Mutation trials on a minibinder for a MarR family regulator

Target, a MarR family winged helix-turn-helix transcriptional regulator from Micrococcaceae: MEVIDRLSRASRLSSLGVQKDLRPHGLETWEFDVLVALRGSVAKSPLSPGSLASLCMVSPSAMTNRLNRLFVRGLIRRETDPENRRQQLISLTQEGIALVDVLVVHHEANLQKMLHGLTVPERLDLASLLGKFLRNNGLQAP

Starting binder: ERMTADEFMRLADKVFDAWVAAARAADDDDDDDDEESNPKYAELIPFYKHLFIILLRKYIESKKQ

Predicted structure:
Amino acid sequence: MEVIDRLSRASRLSSLGVQKDLRPHGLETWEFDVLVALRGSVAKSPLSPGSLASLCMVSPSAMTNRLNRLFVRGLIRRETDPENRRQQLISLTQEGIALVDVLVVHHEANLQKMLHGLTVPERLDLASLLGKFLRNNGLQAP
Amino acid sequence: ERMTADEFMRLADKVFDAWVAAARAADDDDDDDDEESNPKYAELIPFYKHLFIILLRKYIESKKQ
């Protein structure tokens, strides 16, 4: 009972804080996650949609839809993979990089406020317990 | 000594590599029926993501000076 109540309150606070930081830029949390993954690839190779789906822990079809929306907004570019012409490689545009860098500063500050009372090992333990909880209950849905 | 922007980005790059490795390992292990074989790989993905974001912020802020 107490655990479920605390989860509900924590989830609401986390969602409001994240949305508050992203809303002025017209972004959802999942769009930010994709942009962050691509930001990590800037000094490396462009990423495939499959690699992005794995990094963001979403299905390939969900990732395709997300990439289409980011492409329309001019935040990513697509190039045909020279080794697999059926696959695209994804990277950030200059505008995408600039937006991510602004959002990272705001997002990280909000995360620090929410977590500042927890050490890194405690954050890992909390994440592990929540992951176990979600797996045990998420498998009962669809 | 104070860390430079280049040092923050080098750490961020290493953490990004760990993020990629965790995602790859989690994909390889999800084919088994045993949920407890290697659940730690999937649980590490968001940790490395957040650590990458922290280091990226530090890189960005170190360039503002």
């Amino acid at each position: 009972m107490e655990v479920i109540d605390r989860l509900s309150r924590a989830s609401r606070l986390s969602s409001l804080g994240v949305q508050k930081d992203l809303r002025p830029h017209g972004l959802e949390t999942w769009e930010f996650d994709v942009l962050v993954a691509l930001r990590g690839s800037v000094a490396k190779s462009p990423l495939s949609p499959g690699s992005l789906a794995s990094l963001c822990m979403v299905s390939p079809s969900a990732m395709t839809n997300r990439l289409n929306r980011l492409f329309v907004r001019g935040l990513i570019r697509r190039e045909t993979d020279p080794e697999n012409r059926r696959q695209q490689l994804i990277s950030l545009t200059q505008e995408g990089i600039a937006l991510v860098d602004v959002l990272v500063v705001h997002h990280e500050a909000n995360l620090q406020k929410m977590l500042h009372g927890l050490t890194v090992p405690e954050r890992l333990d909390l994440a592990s317990l929540l992951g176990k909880f979600l797996r045990n209950n998420g498998l009962q849905a669809p | 000594e104070r860390m430079t922007a280049d040092e923050f980005m080098r750490l961020a790059d290493k953490v990004f590599d760990a993020w990629v490795a965790a995602a790859r390992a989690a994909d390889d292990d999800d084919d088994d029926d045993d949920e407890e074989s290697n659940p730690k790989y999937a649980e590490l993905i968001p940790f490395y993501k957040h650590l990458f974001i922290i280091l990226l912020r530090k890189y960005i802020e170190s360039k503002k000076q």

All structures and binding outcomes here were predicted by computation, not measured.

Trial 1. Modeling suggested that, upon F16→Y in helix 1, the binder gained affinity. Phenylalanine had rested against target A37, G40, S41 and K44. In a shifted pose, tyrosine kept most of this packing and hydrogen-bonded to the A37 backbone, so its hydroxyl probably supplied the gain. This variant became the current lead.

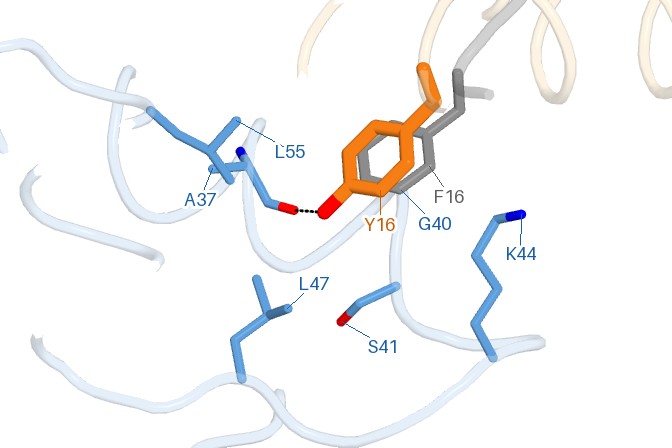
F16→Y near target A37, G40, S41 and K44, with the old side chain gray, the new one orange and target residues blue. The close-ups each come from a single predicted structure, whose polar contacts are dashed; only those that persist from model to model count as bonds in the text.

Trial 2. The variant with D27→Q in helix 1 and I53→F in helix 2 behaved as a compromised binder in the prediction and was dropped. Glutamine preserved the hydrogen bond to target S54. Phenylalanine traded target V36 for H107, the binder moved, and its W19 and L56 lost contact with target V36 and V104, respectively. Crowding by the ring seemed likely, though neither mutation was isolated.

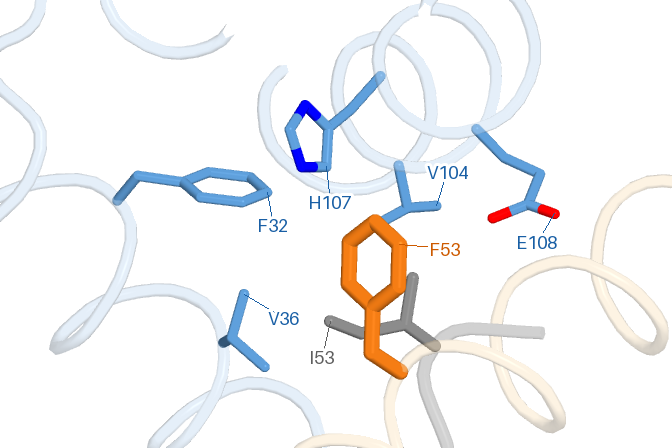
I53→F among target F32, V36, V104 and H107.

Trial 3. With D13→N in helix 1, predicted binding came out about equal to the current lead's. Aspartate had only grazed target K44, and asparagine sat against it more fully. Neither that contact nor the lost charge appeared to matter much, and D13 was kept.

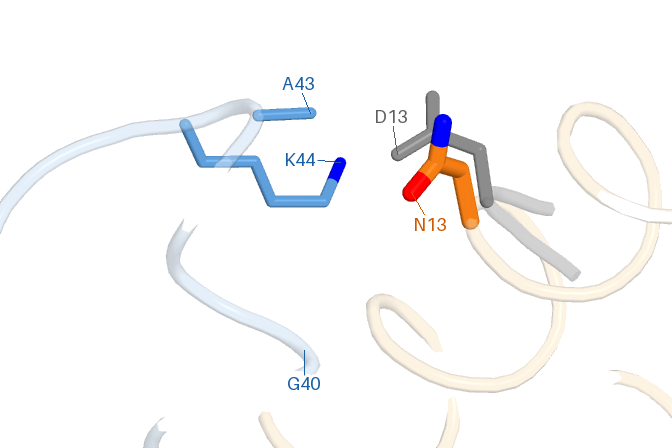
D13→N beside target K44.

Trial 4. Upon I53→W, modeling suggested a large loss of affinity. Isoleucine had fitted against target F32, V36 and V104. Tryptophan reached H107 instead of V104, and binder L56 also lost V104. The indole was probably too bulky for this hydrophobic patch, and I53 stayed.

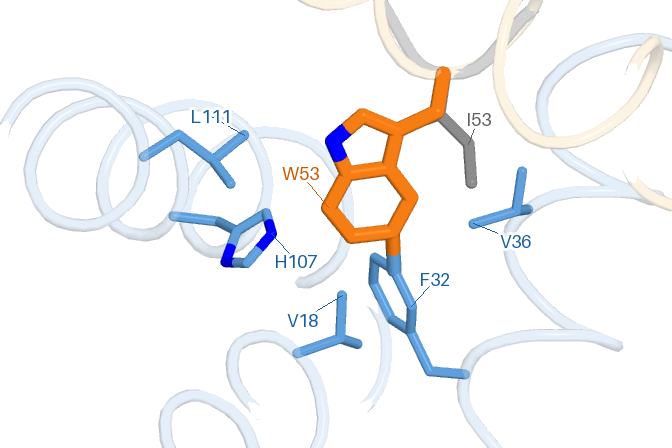
I53→W near target F32, V36 and H107, with the old binder overlaid on the new pose.

Trial 5. Variant I60→Y, in helix 2, was modeled as a poorer binder and set aside. Tyrosine kept isoleucine's contact with target D101 and added hydrogen bonds to D101 and R39, but binder L56 lost its packing against R39. Exposed hydrogen bonds compete with water and may not have repaid that disturbance.

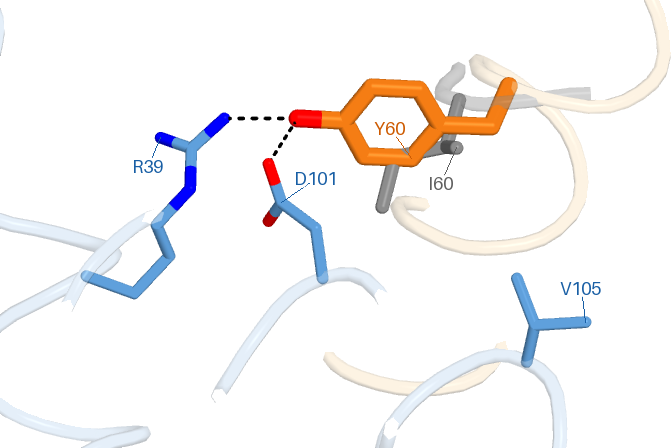
I60→Y near target R39 and D101.

Trial 6. With K40→Q and R57→S, both in helix 2, predicted binding came out stronger, and the pair entered the current lead. Glutamine brushed target L139, where lysine had made no lasting contact. Serine retained arginine's contacts with target V104 and E108 but not V105. As the binder resettled, its E61 met V105 and its E43 met L139. Shortening residue 57 may have allowed this fit, but the mutations' shares were unresolved.

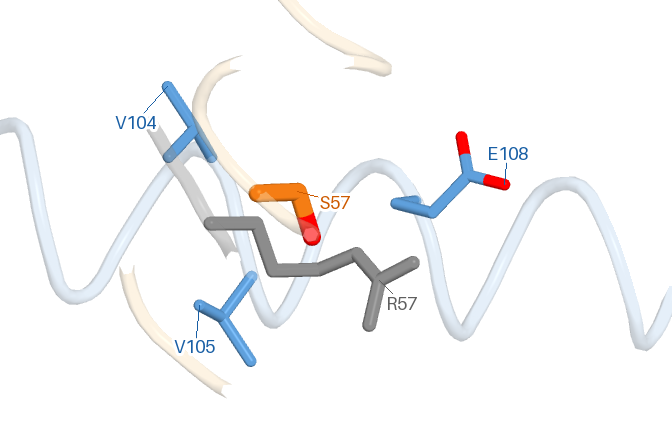
R57→S facing target V104, V105 and E108.

Trial 7. Modeling suggested that, upon P46→I and E61→V in helix 2, the binder gained affinity. Isoleucine lay against target M57, which proline had only skimmed, and valine replaced a charged side chain against target V105. Both offered nonpolar surface to nonpolar partners, and removing proline may also have steadied the helix. Both joined the current lead, with neither tested alone.

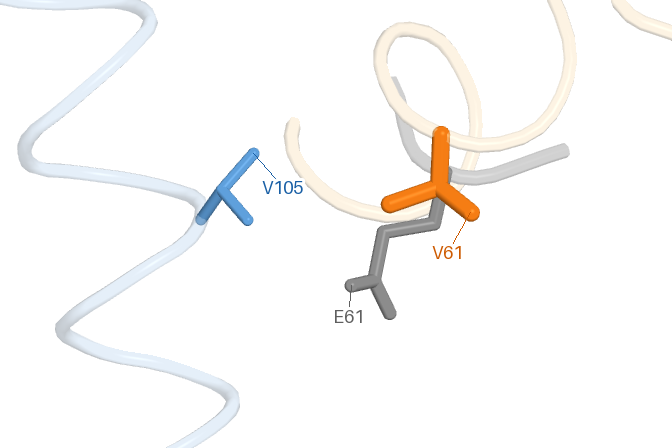
E61→V against target V105.

Trial 8. The variant with A23→S in helix 1 and I60→K behaved as a severely compromised binder in the model and was discarded. Serine kept alanine's contacts with target S54 and L55. Lysine formed a salt bridge with target D101, but lost V105 and brought its positive charge near R39. Repulsion and lost hydrophobic contact could explain the result, although serine may have contributed.

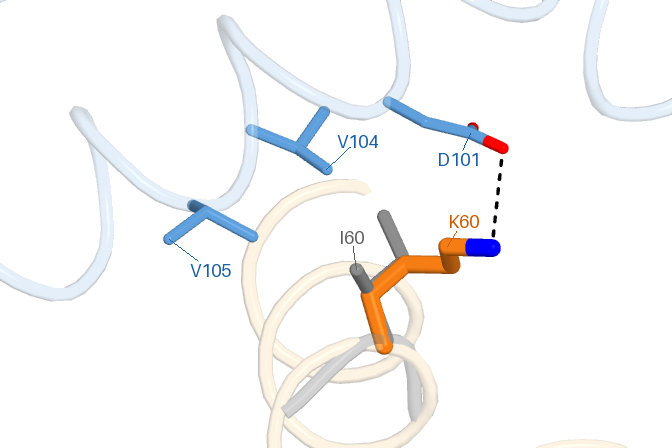
I60→K near target D101 and V105, with the old binder overlaid on the new pose.

Trial 9. With F52→W in helix 2 and I60→K, predicted binding came out far weaker, and neither was kept. Tryptophan stayed against target G40 but exchanged phenylalanine's packing against V36 for a backbone hydrogen bond. Lysine again paired with target D101 close to R39. The binder shifted, gaining a salt bridge from its D13 to target K44 and a contact from its I54 to target L111, while positions 60 and 61 both lost V105. Lysine, shared with trial 8, was the likelier culprit.

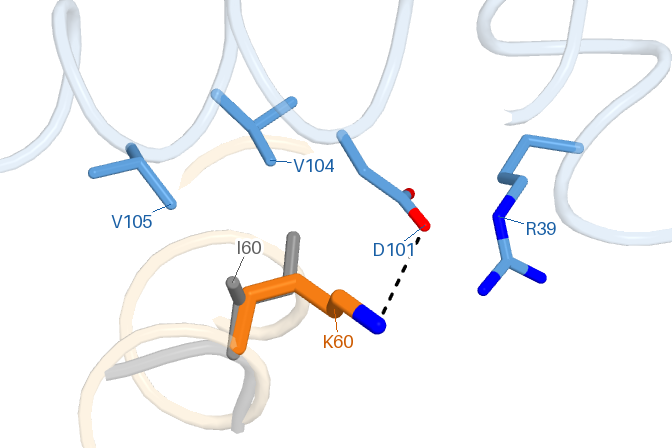
I60→K near target R39, D101 and V105, with the old binder overlaid on the new pose.

Trial 10. Upon I60→L, the binder retained its modeled affinity. Leucine touched target D101 and V105 as isoleucine had, although binder I53 lost contact with target F32. An aliphatic side chain of this size appeared sufficient. The current lead kept I60.

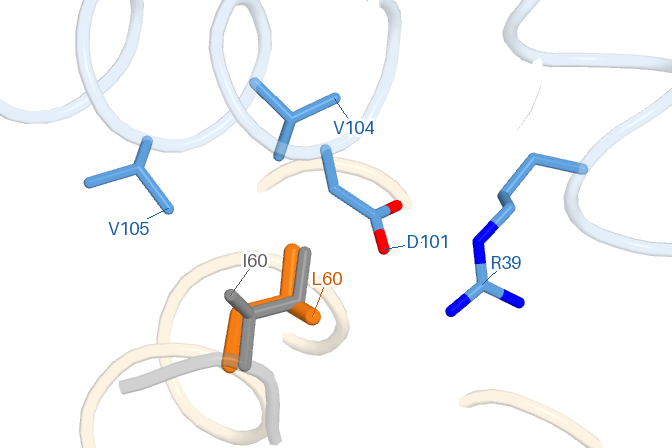
I60→L near target D101 and V105.

Trial 11. Variant E43→D, in helix 2, was predicted to be equivalent to the current lead and was not adopted. By now E43 had no persistent target contact, and aspartate made none either, consistent with a tolerant position.

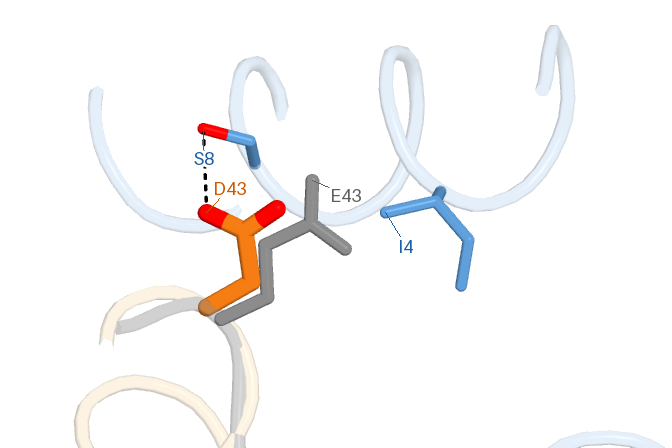
E43→D with target I4 and S8, the old binder overlaid on the new pose.

Trial 12. With N38→E in the binder's loop and I54→K in helix 2, computed binding came out about the same, and the current lead stood. Position 38 engaged the target in neither form. Lysine leaned on target E108, which isoleucine had scarcely reached, but the opposite charges formed no salt bridge.

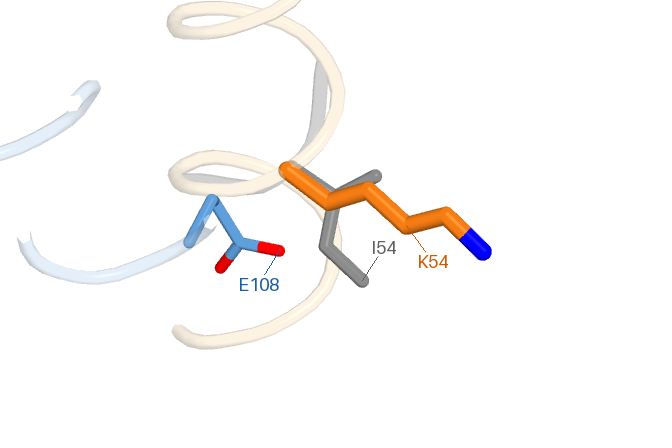
I54→K beside target E108.

Trial 13. Modeling suggested that, upon D13→N and D27→V, the binder retained its affinity. Asparagine again settled against target K44, while valine gave up the hydrogen bond to target S54 and made only a glancing contact. Since D13→N alone had been neutral, that bond appeared dispensable. Neither mutation was carried forward.

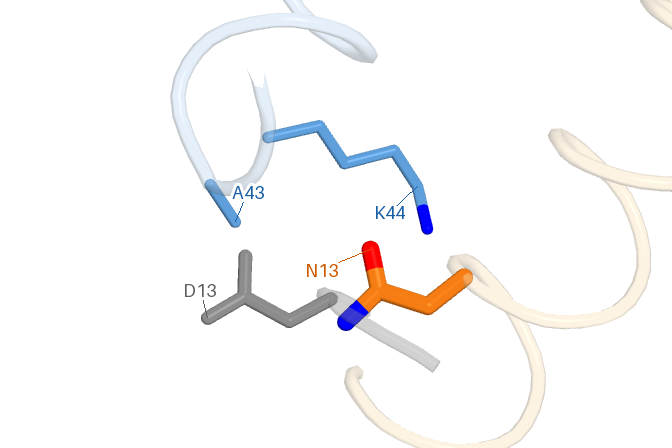
D13→N near target A43 and K44.

Trial 14. The variant with L44→H and I45→R in helix 2 was modeled as a weaker binder and dropped. Position 44 had no stable target contact before or after. Arginine preserved isoleucine's contact with target M57 and added a hydrogen bond to the S54 backbone. The contacts did not explain the loss, though a charge may suit methionine poorly.

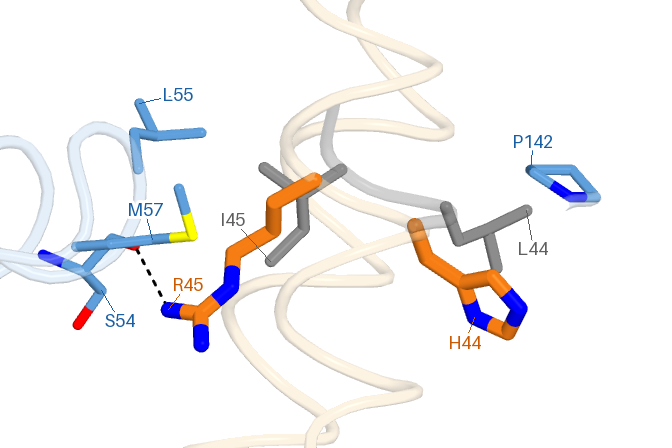
L44→H and I45→R with target S54, L55 and M57.

Trial 15. With I54→P, predicted binding came out far weaker, and I54 stayed. Isoleucine had made only marginal contact with target E108, yet the proline variant could not be placed reliably on the target. Lysine had been tolerated here, so proline, which lacks a backbone NH, probably disrupted helix 2.

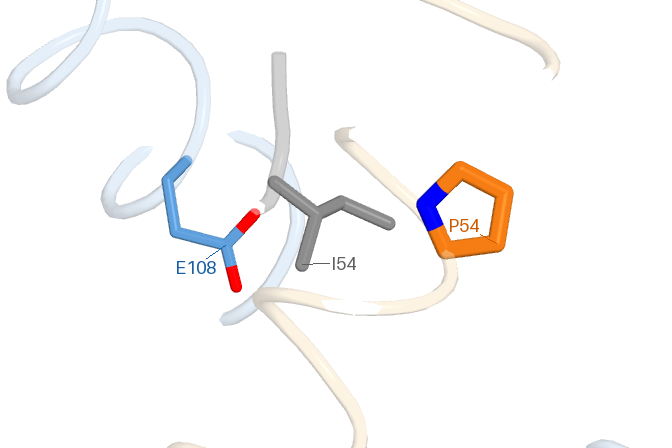
I54→P near target E108, with the variant overlaid on the earlier design's pose.

Trial 16. Upon A42→N and K49→T in helix 2, modeling suggested a steep loss of affinity, and both were discarded. Asparagine touched target M57 more fully than alanine had. Threonine lost lysine's salt bridge to target D33 without replacing it, and the binder shifted. The missing bridge was a plausible cause but was not tested separately.

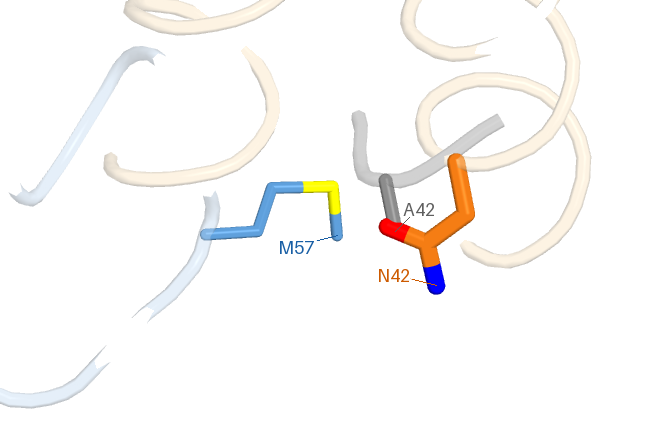
A42→N beside target M57.

Trial 17. Variant I53→W, now made on the updated lead, behaved as a compromised binder in the prediction. Isoleucine had contacted target F32 and V36, whereas tryptophan left V36 and lay against F32, V104 and H107. The penalty was smaller than in trial 4, but again suggested that this site accommodates rings poorly. I53 was retained.

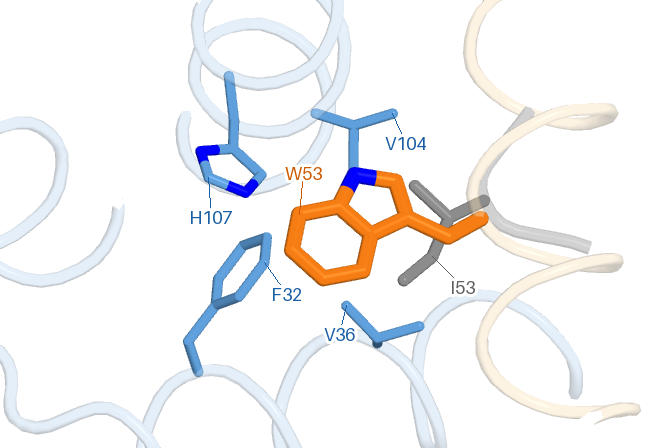
I53→W among target F32, V36, V104 and H107.

Trial 18. With W19→M in helix 1 and I60→Y, predicted binding came out far weaker, and the variant was dropped. Tryptophan had covered target V36, A37 and L55 and hydrogen-bonded to the L55 backbone, while I60 had touched D101 and V105. No trustworthy bound arrangement emerged for the variant. Methionine lacks the indole's breadth and NH donor, but tyrosine had already hurt in trial 5, so both may have contributed.

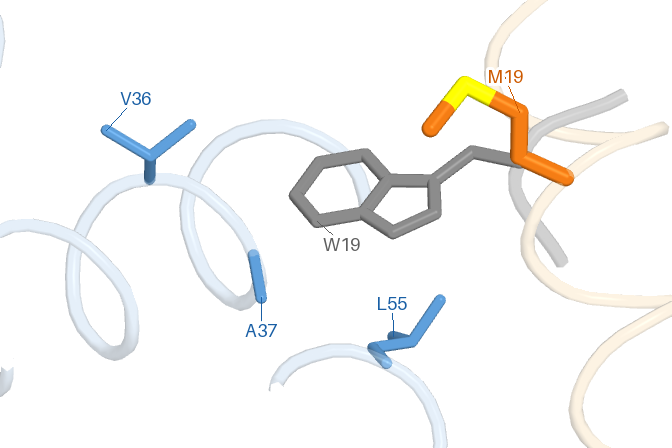
W19→M near target V36, A37 and L55, with the variant overlaid on the earlier design's pose.

The best design was the lead from trial 7, carrying F16→Y, K40→Q, P46→I, R57→S and E61→V. It was predicted to bind far better than the start, through a confidently modeled interface.

Final binder: ERMTADEFMRLADKVYDAWVAAARAADDDDDDDDEESNPQYAELIIFYKHLFIILLSKYIVSKKQ

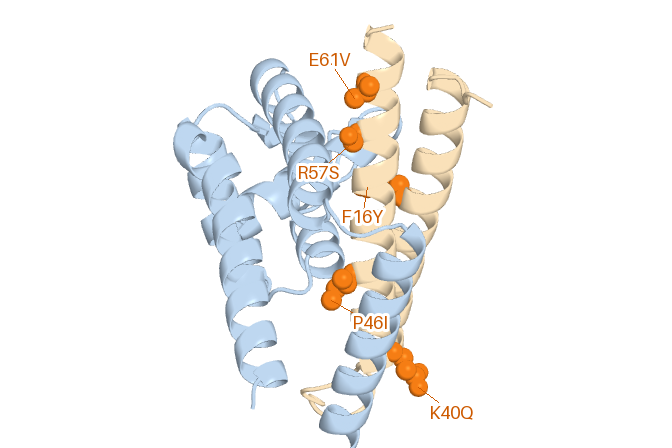
The final complex, with the target pale blue, the binder pale orange and side chains changed from the start as orange spheres.

On binder helix 1, the predictions favor aromatics that also hydrogen-bond to the target backbone: Y16 at target A37 and W19 at target L55. Binder D17 pairs with target K44 but was never varied.

On helix 2, they favor nonpolar side chains of matching size: I45 and I46 against target M57, F52 and I53 around V36, L56 against V104, isoleucine or leucine at 60, and V61 against V105. They also support a small residue at 57 and a positive charge at 49 for target D33, although these, like the preferences at 45, 46, 52 and 61, rest on paired mutations.

Binder positions 13, 27, 38 and 43 appear tolerant. The predictions argue against aromatics at 53, tyrosine or lysine at 60, and proline at 54. New hydrogen bonds or salt bridges were not favored where they came at the cost of existing nonpolar packing.